How can a small protein hold on to a helical surface where greasy methionines and a phenylalanine lie among arginines, glutamines and aspartates? It has to cover the nonpolar side chains without stranding the polar ones, which give up their water when a partner arrives. That is the problem posed by this site on a MarR family transcriptional regulator from Actinomycetes. All structures and outcomes here are computed, not measured, with each change judged by how a predictive model rates the interface.

The target sequence is: MTNVCQADVDSLQRLTRDLLAVAMTTVQQSTDVSMQQMRLLFAVHDAGSSSCGVLAQQLGVAASSVTRLADRLVASGLLDRTHSADNRSVVLLSLSGAGRAVIDAVVERRAAVFRNALRRMDSRTRRNLVDGLAELHIALGDDVRQTVG

The starting design, a 67-residue minibinder with three helices, is: MSLGDLSWDSLLFNALDDLAERAAALLPGESRRILIDFFYNGNRSIPVESVLDVFDRYDEEVRRRRR

Predicted starting complex, target first:
Amino acid sequence: MTNVCQADVDSLQRLTRDLLAVAMTTVQQSTDVSMQQMRLLFAVHDAGSSSCGVLAQQLGVAASSVTRLADRLVASGLLDRTHSADNRSVVLLSLSGAGRAVIDAVVERRAAVFRNALRRMDSRTRRNLVDGLAELHIALGDDVRQTVG
Amino acid sequence: MSLGDLSWDSLLFNALDDLAERAAALLPGESRRILIDFFYNGNRSIPVESVLDVFDRYDEEVRRRRR
């Protein structure tokens, strides 16, 4: 406890900033899709097929915002629209093949950014980092766990 | 809603967009324009570092207001 200094804490805070930078950079380098559109693509990917209303609830945004983003993505060929078999007035969104390709490109680019960064590190320092991250993961688990009521 | 309904990527990008919306609501003109251009308009000419600088300003402004 007494051996942890503010500089150690600051290093973790800087890492958080760097990880946000990686997330943004990978989208910018992989696709013409905006960050808002990317959020919707991932949500649809998770759902497989879902209505704008359900997606809006999951994302915590207005349904009209999801509809406008979806219109753009359908127009771009990244999302498909179908009618629900249970209720034909309900429109469902799903990923097109091109939409899946955007997701895959972003995920692969992010892995490449991490891989290249780790490759530039000294081998012993890299191993110590990976081991330390495993220990930190365990240490954080107790502190960041949330109770489900 | 449980976290098991959303992947890590969905949660990450949702949190990033929420941060940008909060920062755009709080910060003046140029900072707001950078966030709108990057996050909503997809302006690939905006450097990621400029967005991070705006997030730093947002953090500083939030801390200043706590006093």

Every replacement is made in the binder, and each trial is compared with the running best, which at first is the starting design.

## Trial 1: positions 1, 39 and 51

Is the Met1Pro + Phe39Leu + Val51Met variant predicted to bind less well than the running best? Yes, far less well, and it is dropped.

The binder's Phe39, in helix 2, lies against the target's Met24 and Met35. Leucine keeps backbone hydrogen bonds nearby but loses that nonpolar contact. The binder's Pro1 also lets go of the target's Gln58, while its Met51 still meets the target's Met24. The missing ring is a plausible cause, though not an isolated one.

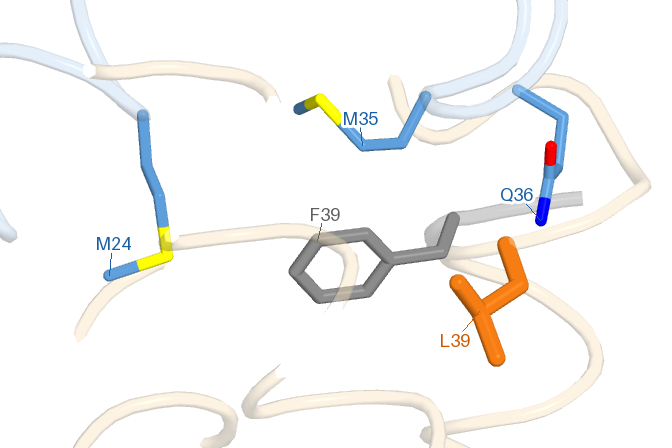
Phe39Leu beside the target's Met24, Met35 and Gln36, with the old side chain gray, the new one orange and target residues blue. Throughout, dashed lines are the polar contacts of just the one model drawn; only those that persist from model to model count as bonds in the text.

## Trial 2: positions 5, 6 and 52

In the model, does Asp5Gly + Leu6Glu + Leu52Val outperform the running best at binding? No, it underperforms and is set aside.

Binder positions 5 and 6, in the opening loop, have little contact to lose. Leu52, in binder helix 3, rests on the target's Arg17, Ala21 and Met24, which the shorter valine only grazes. Lost reach may explain the decline.

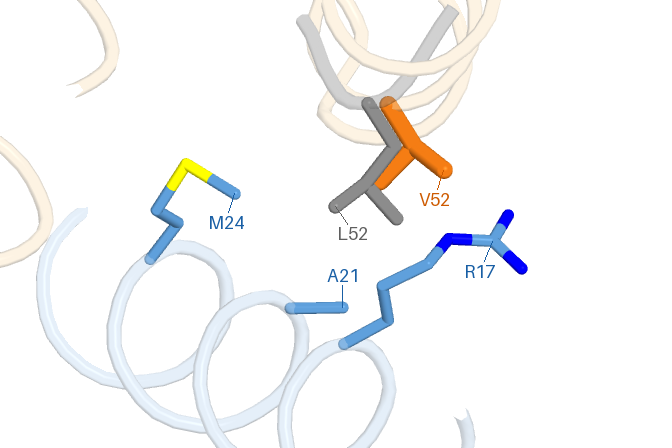
Leu52Val with the target's Arg17, Ala21 and Met24.

## Trial 3: positions 17, 21 and 41

Is Asp17Asn + Glu21Asp + Asn41Glu expected to increase affinity for the target? Yes, an increase is expected, and all three replacements enter the running best.

Asp17, in binder helix 1, forms a salt bridge with the target's Arg39. Asparagine gives that up but stays alongside, and hydrogen-bonds to the target's Gln36 and Met35 backbone. An amide can donate hydrogen bonds as well as accept them, which may suit this spot. The binder's Asp21 and Glu41 make little or no contact, but their share cannot be separated.

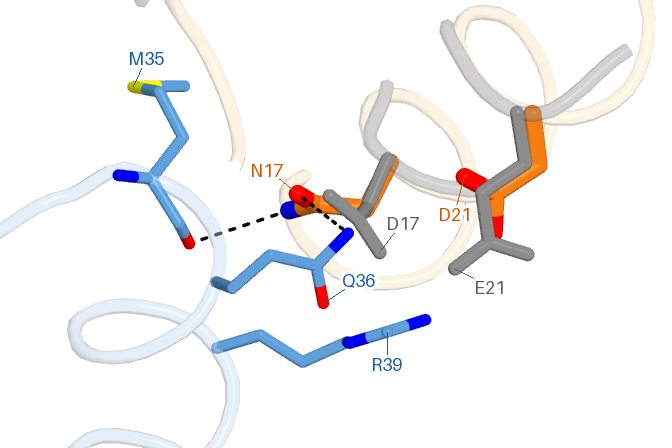
Asp17Asn + Glu21Asp near the target's Met35, Gln36 and Arg39.

## Trial 4: position 52

Would you expect Leu52Asn to destabilise the binder–target complex? Yes, the prediction is a severe destabilisation, so leucine stays.

The model can no longer place the binder with confidence. Asparagine is close to leucine in size but polar, so it probably makes a poor cover for the target's Ala21, Met24 and the hydrocarbon stem of Arg17.

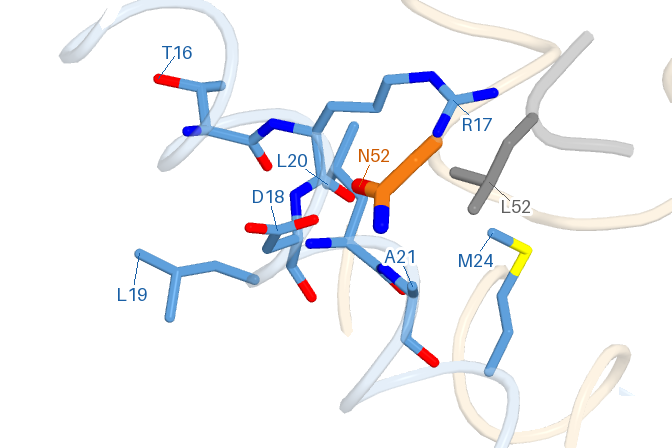
Leu52Asn laid onto the earlier pose, by the target's Thr16 to Ala21 and Met24.

## Trial 5: positions 17, 44 and 49

If Asn17Tyr + Arg44Pro + Glu49Asp were the only difference from the running best, would predicted binding remain the same? Yes, roughly, and the running best stands.

The binder's Tyr17 still lies along the target's Met35, Gln36 and Arg39. Its Pro44 gives up hydrogen bonds to the target's Gln28 and a salt bridge to Asp32, and its Asp49 loses the bridge to the target's Arg17. Either these polar links are dispensable, or new contacts with the target's Leu20, Gln58 and Arg110 compensate.

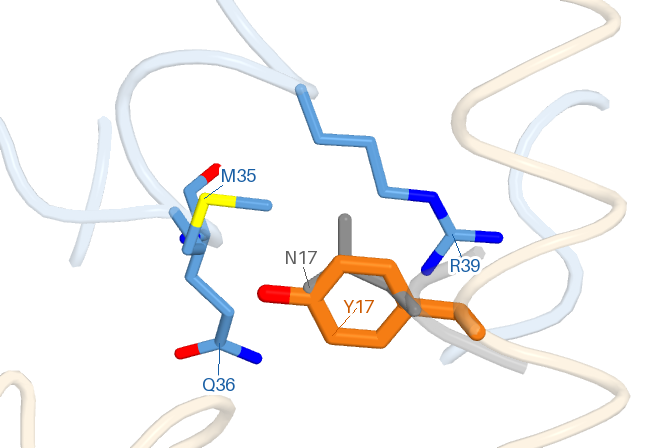
Asn17Tyr with the target's Met35, Gln36 and Arg39.

## Trial 6: position 3

Does the Leu3Trp variant lose predicted affinity? No, affinity is about preserved, and the running best is unchanged.

Neither side chain at this binder loop position settles against the target, so the large ring presumably has nothing to bury.

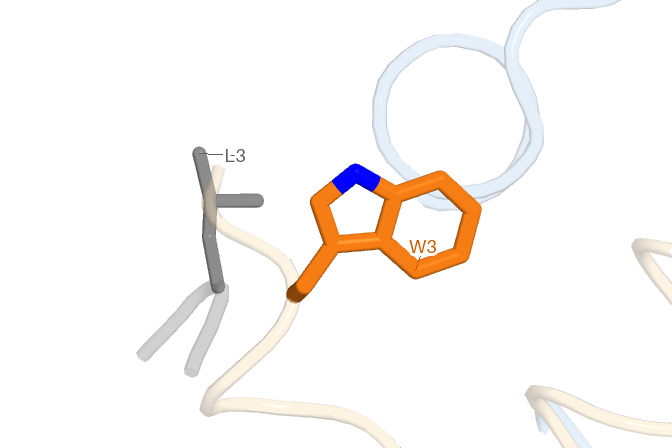
Leu3Trp, with the old binder laid onto the new pose and no target residue close enough to draw.

## Trial 7: positions 2, 39 and 52

Does the model have Ser2Leu + Phe39Asn + Leu52Asp binding less well than the running best? Yes, much less well, and it is discarded.

No reliable arrangement of the complex emerges. The binder's Ser2 has no lasting contact, but its Phe39 and Leu52 both cover the target's Met24. Making both polar probably strips that patch of its partners, and trial 4 suggests position 52 alone could suffice.

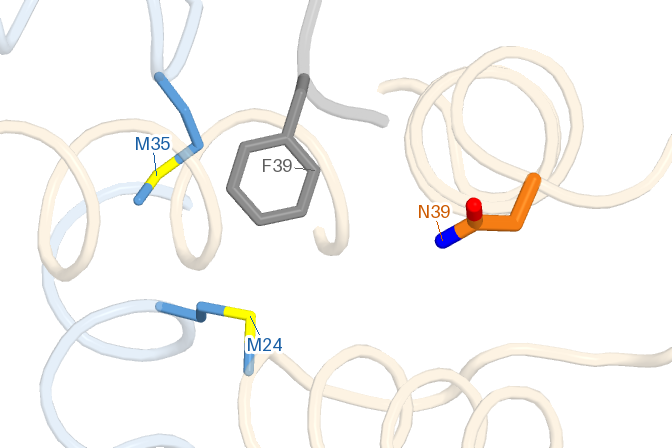
Phe39Asn laid onto the earlier pose, beside the target's Met24 and Met35.

## Trial 8: positions 9, 17 and 21

Is Asp9Ile + Asn17Glu + Asp21Lys predicted to outperform the running best? No, it underperforms badly and is not kept.

Ile9, in binder helix 1, retains contact with the target's Phe42 but cannot pair with its Arg110 as aspartate does. The binder's Glu17 trades the amide's hydrogen bonds for a salt bridge to the target's Arg39, while the binder's Lys21 brings a positive charge near that same arginine. Both lost attraction and added repulsion could contribute.

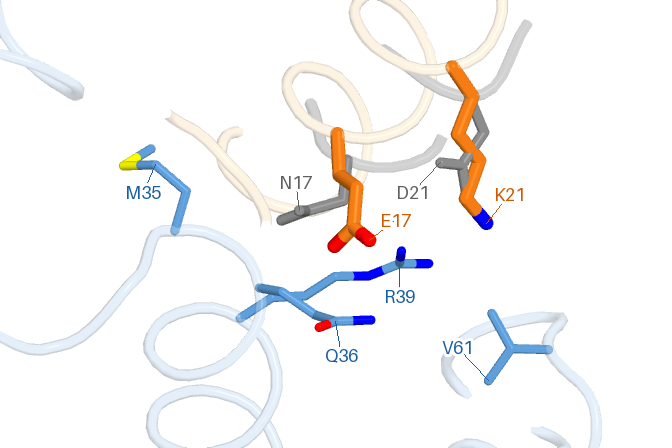
Asn17Glu + Asp21Lys near the target's Met35, Gln36, Arg39 and Val61.

## Trial 9: position 5

Is Asp5Glu expected to raise the binder's affinity? No; no real change is expected, and aspartate remains.

The longer side chain keeps the binder loop's charge and merely brushes the target's Asp46, apparently too lightly to matter.

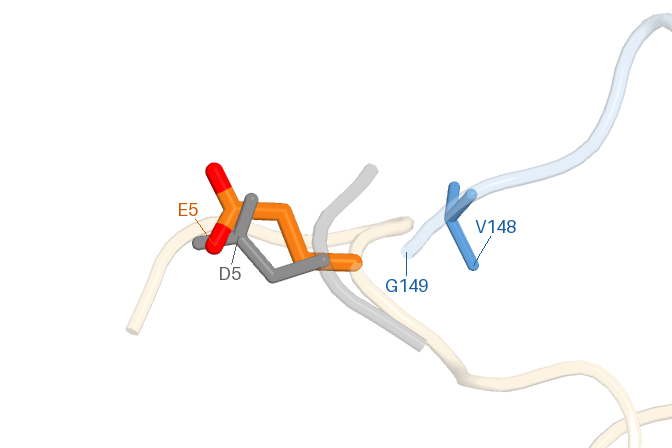
Asp5Glu with the target's Val148 and Gly149.

## Trial 10: position 8

Would you expect Trp8Pro to destabilise the complex? No, the complex is predicted to be stabilised, and Pro8 joins the running best.

Neither residue holds a lasting contact with the target, so contacts do not explain the gain. Position 8 lies at the start of binder helix 1, where proline often fits well, and it may steady the backbone there.

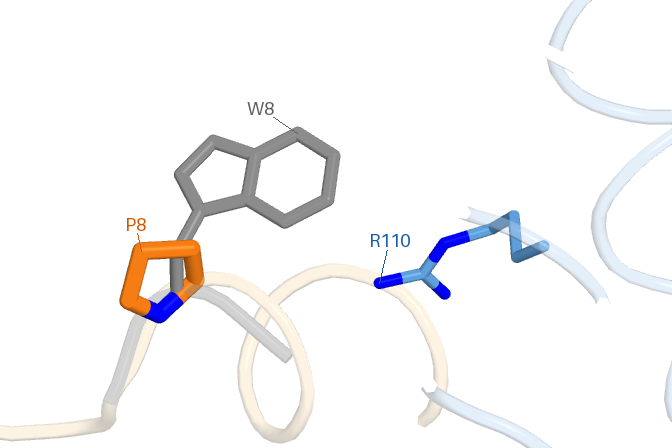
Trp8Pro near the target's Arg110.

## Trial 11: positions 6, 13 and 41

With Leu6His + Phe13Glu + Glu41His as the only difference, would computed binding remain the same? No, it would fall sharply, so none is carried forward.

Phe13, in binder helix 1, nestles among the target's Val27, Met35, Arg39 and Phe42. Glutamate keeps only Phe42 of these and pairs with the target's Arg110 instead. With binder positions 6 and 41 at the fringe, the likeliest reading is that a salt bridge cannot make up for the buried ring.

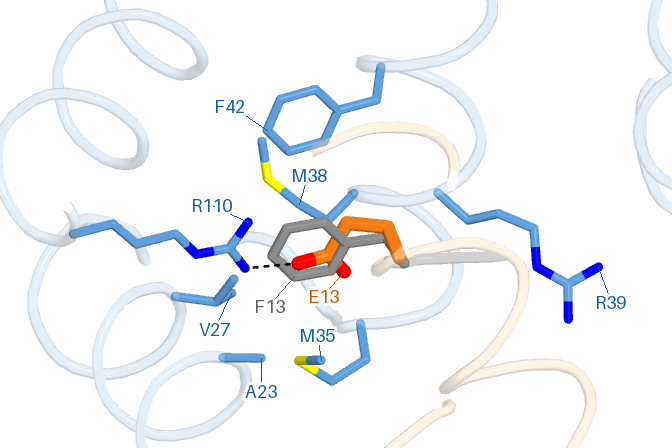
Phe13Glu among the target's Ala23, Val27, Met35, Met38, Arg39, Phe42 and Arg110.

## Trial 12: position 39

In the prediction, does the Phe39Asn variant lose affinity? Yes, a great deal is lost, and phenylalanine stays.

The binder's Asn39 keeps a backbone hydrogen bond with the target's Gln36 but leaves its Met24 and Met35. This lone replacement shows that the side chain matters. Since leucine lost the same contacts in trial 1, the methionines seem to favor a broad aromatic face over mere greasiness.

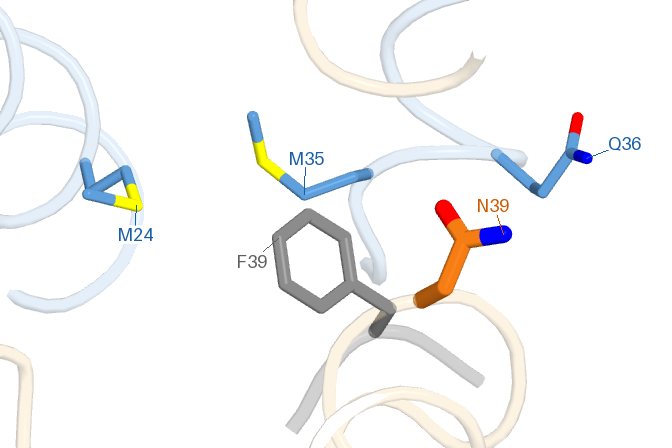
Phe39Asn with the target's Met24, Met35 and Gln36.

## Trial 13: position 1

Is the Met1Pro variant predicted to bind less well than the running best? No, about as well, and the running best stands.

By now the binder's first residue has no stable contact as either methionine or proline. This makes Met1Pro a less likely cause of the loss in trial 1.

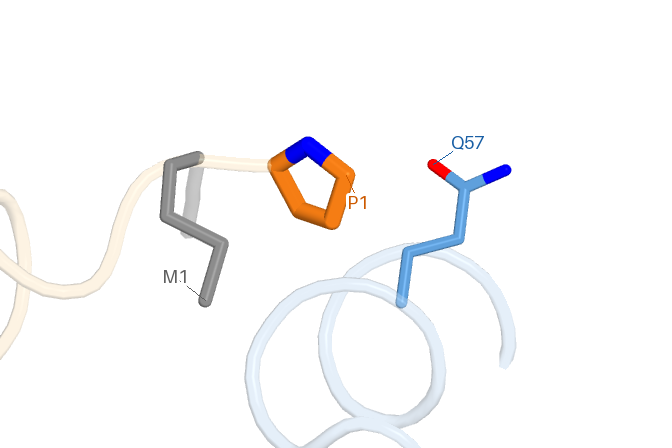
Met1Pro near the target's Gln57.

## Trial 14: position 5

Does Asp5Gly outperform the running best in modelled binding? No, they perform alike, so it is not adopted here.

The binder's Asp5 has no firm partner, and glycine only skims the target's Asp46. That indifference points to the other replacements as the cause of the decline in trial 2.

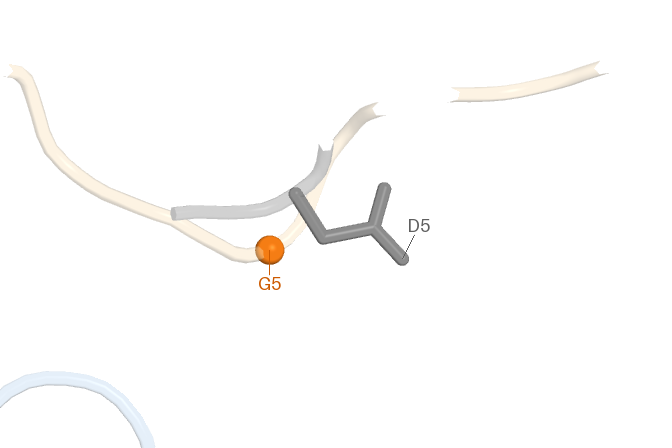
Asp5Gly, with no target residue close enough to draw.

## Trial 15: position 53

Is Asp53Asn expected to increase affinity? No; essentially no change is expected, and aspartate is retained.

In binder helix 3, a salt bridge to the target's Arg17 becomes a hydrogen bond. The binder's Glu49 and Asp56 lie nearby, so this one charge may be redundant.

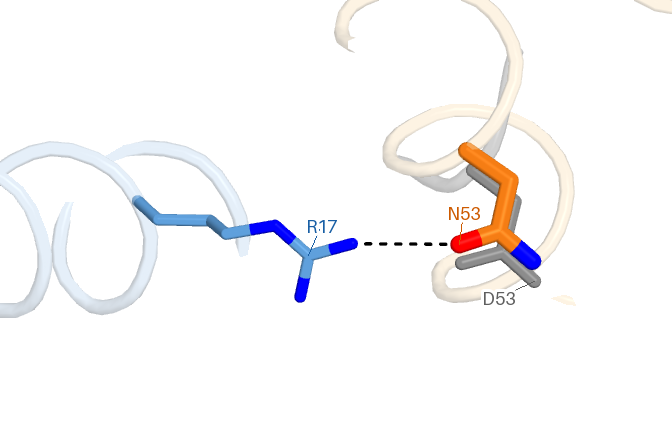
Asp53Asn beside the target's Arg17.

## Trial 16: positions 1, 5 and 11

Would you expect Met1Pro + Asp5Gly + Leu11Arg to destabilise the complex? No, the model indicates a more stable complex, and this becomes the running best.

The binder's Pro1 and Gly5 stay clear of the target, and each was neutral alone. In binder helix 1, Arg11 reaches the target's Thr147, where leucine made no lasting contact. The long arginine is therefore the likeliest source of the gain, although it is never tried alone.

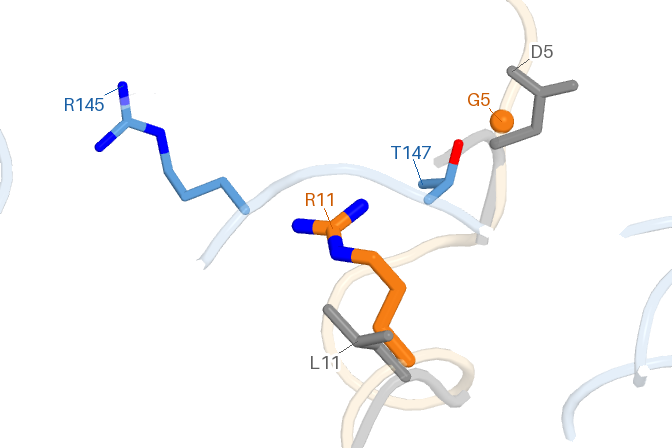
Leu11Arg + Asp5Gly with the target's Arg145 and Thr147.

## Trial 17: positions 9, 40 and 42

If Asp9Glu + Tyr40Asp + Gly42Ala were the only difference, would predicted binding hold steady? No, it would drop steeply, and the variant is rejected.

The binder's placement becomes too uncertain to read new contacts. Beforehand, its Asp9 meets the target's Phe42 and Arg110, and its Tyr40 leans on and hydrogen-bonds to the target's Gln36. A longer acid, a lost ring or a stiffer loop at binder position 42 could each be responsible.

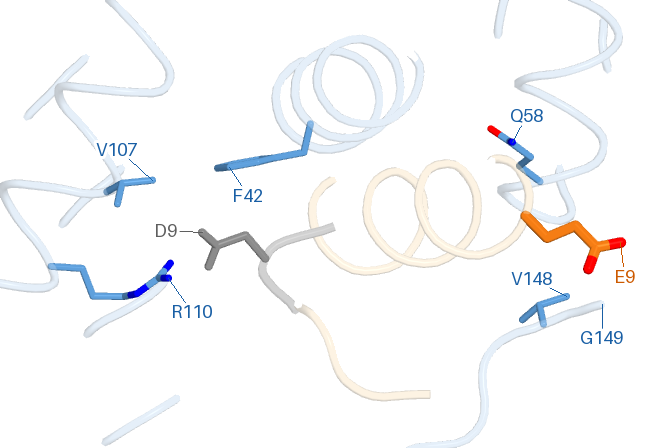
Asp9Glu laid onto the earlier pose, near the target's Phe42, Gln58, Val107, Arg110, Val148 and Gly149.

## Trial 18: positions 9, 12 and 49

Does Asp9Asn + Leu12Glu + Glu49Phe lose affinity in the model? Yes, the loss is large, and the running best stands.

The binder's Asn9 gives up the salt bridge to the target's Arg110, which the binder's Glu12 takes over. The start of helix 1 appears to shift: the binder's Pro8 gains contacts, but its Ser7 loses hydrogen bonds to the target's Asp46. The binder's Phe49 also abandons the target's Arg17, a loss tolerated in trial 5, so suspicion falls mainly on helix 1.

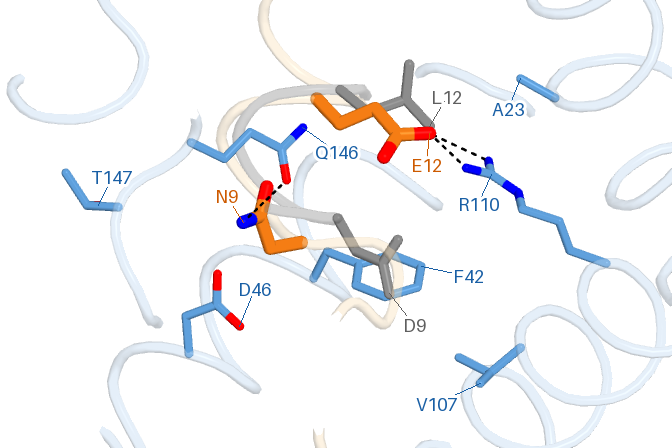
Asp9Asn + Leu12Glu near the target's Ala23, Phe42, Asp46, Val107, Arg110, Gln146 and Thr147.

## Trial 19: positions 6, 43 and 66

Is Leu6Met + Asn43Asp + Arg66Ala predicted to bind less well than the running best? No, about equally well, and it is not taken up.

Before and after, binder position 6 only grazes the target's Asp46 and Gln58, position 43 grazes its Gln28, and position 66 has no steady partner. Such peripheral sites seem forgiving.

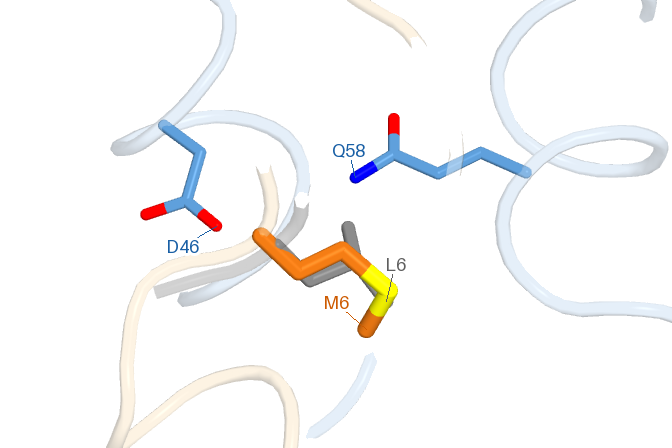
Leu6Met with the target's Asp46 and Gln58.

## What the predictions favor

The best design overall comes from trial 16 and carries Met1Pro + Asp5Gly + Trp8Pro + Leu11Arg + Asp17Asn + Glu21Asp + Asn41Glu. Its interface is modelled with confidence, and it is predicted to bind far better than the start.

Its sequence is: PSLGGLSPDSRLFNALNDLADRAAALLPGESRRILIDFFYEGNRSIPVESVLDVFDRYDEEVRRRRR

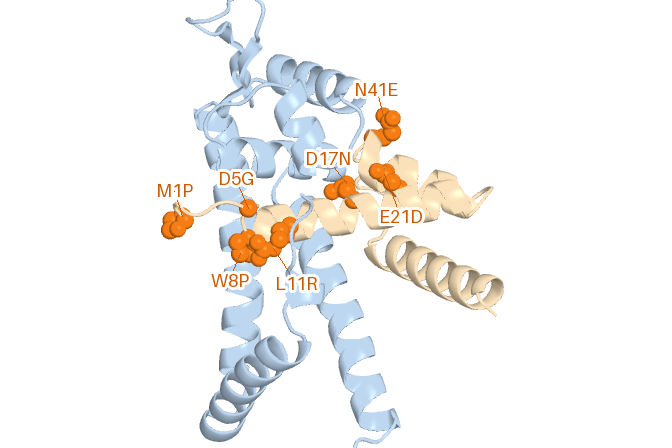
The final complex, with the target pale blue, the binder pale orange and side chains that differ from the start as orange spheres.

Above all, the predictions favor nonpolar cover for the target's Met24 and Met35. Single replacements support an aromatic ring at binder position 39 and a leucine-sized hydrophobe at 52, and a combined trial supports a ring at 13. The binder's Phe38, Val48, Val51 and Phe55 complete this cover.

Around that core, with less certain individual credit, they favor aspartate at binder position 9 for the target's Arg110, a neutral hydrogen-bonding side chain at 17 for its Met35 backbone and Gln36, and an acid at 21 for its Arg39. The binder's Ser7, Ser10, Asn14 and Tyr40 add hydrogen bonds and are best left in place. Proline at 8 helps, and arginine at 11 probably does, while the opening loop and individual acids facing the target's Arg17 allow more freedom.

The changes to avoid are smaller or polar side chains at binder positions 13, 39 and 52, and probably any displacement of its Asp9 or a positive charge beside the target's Arg39.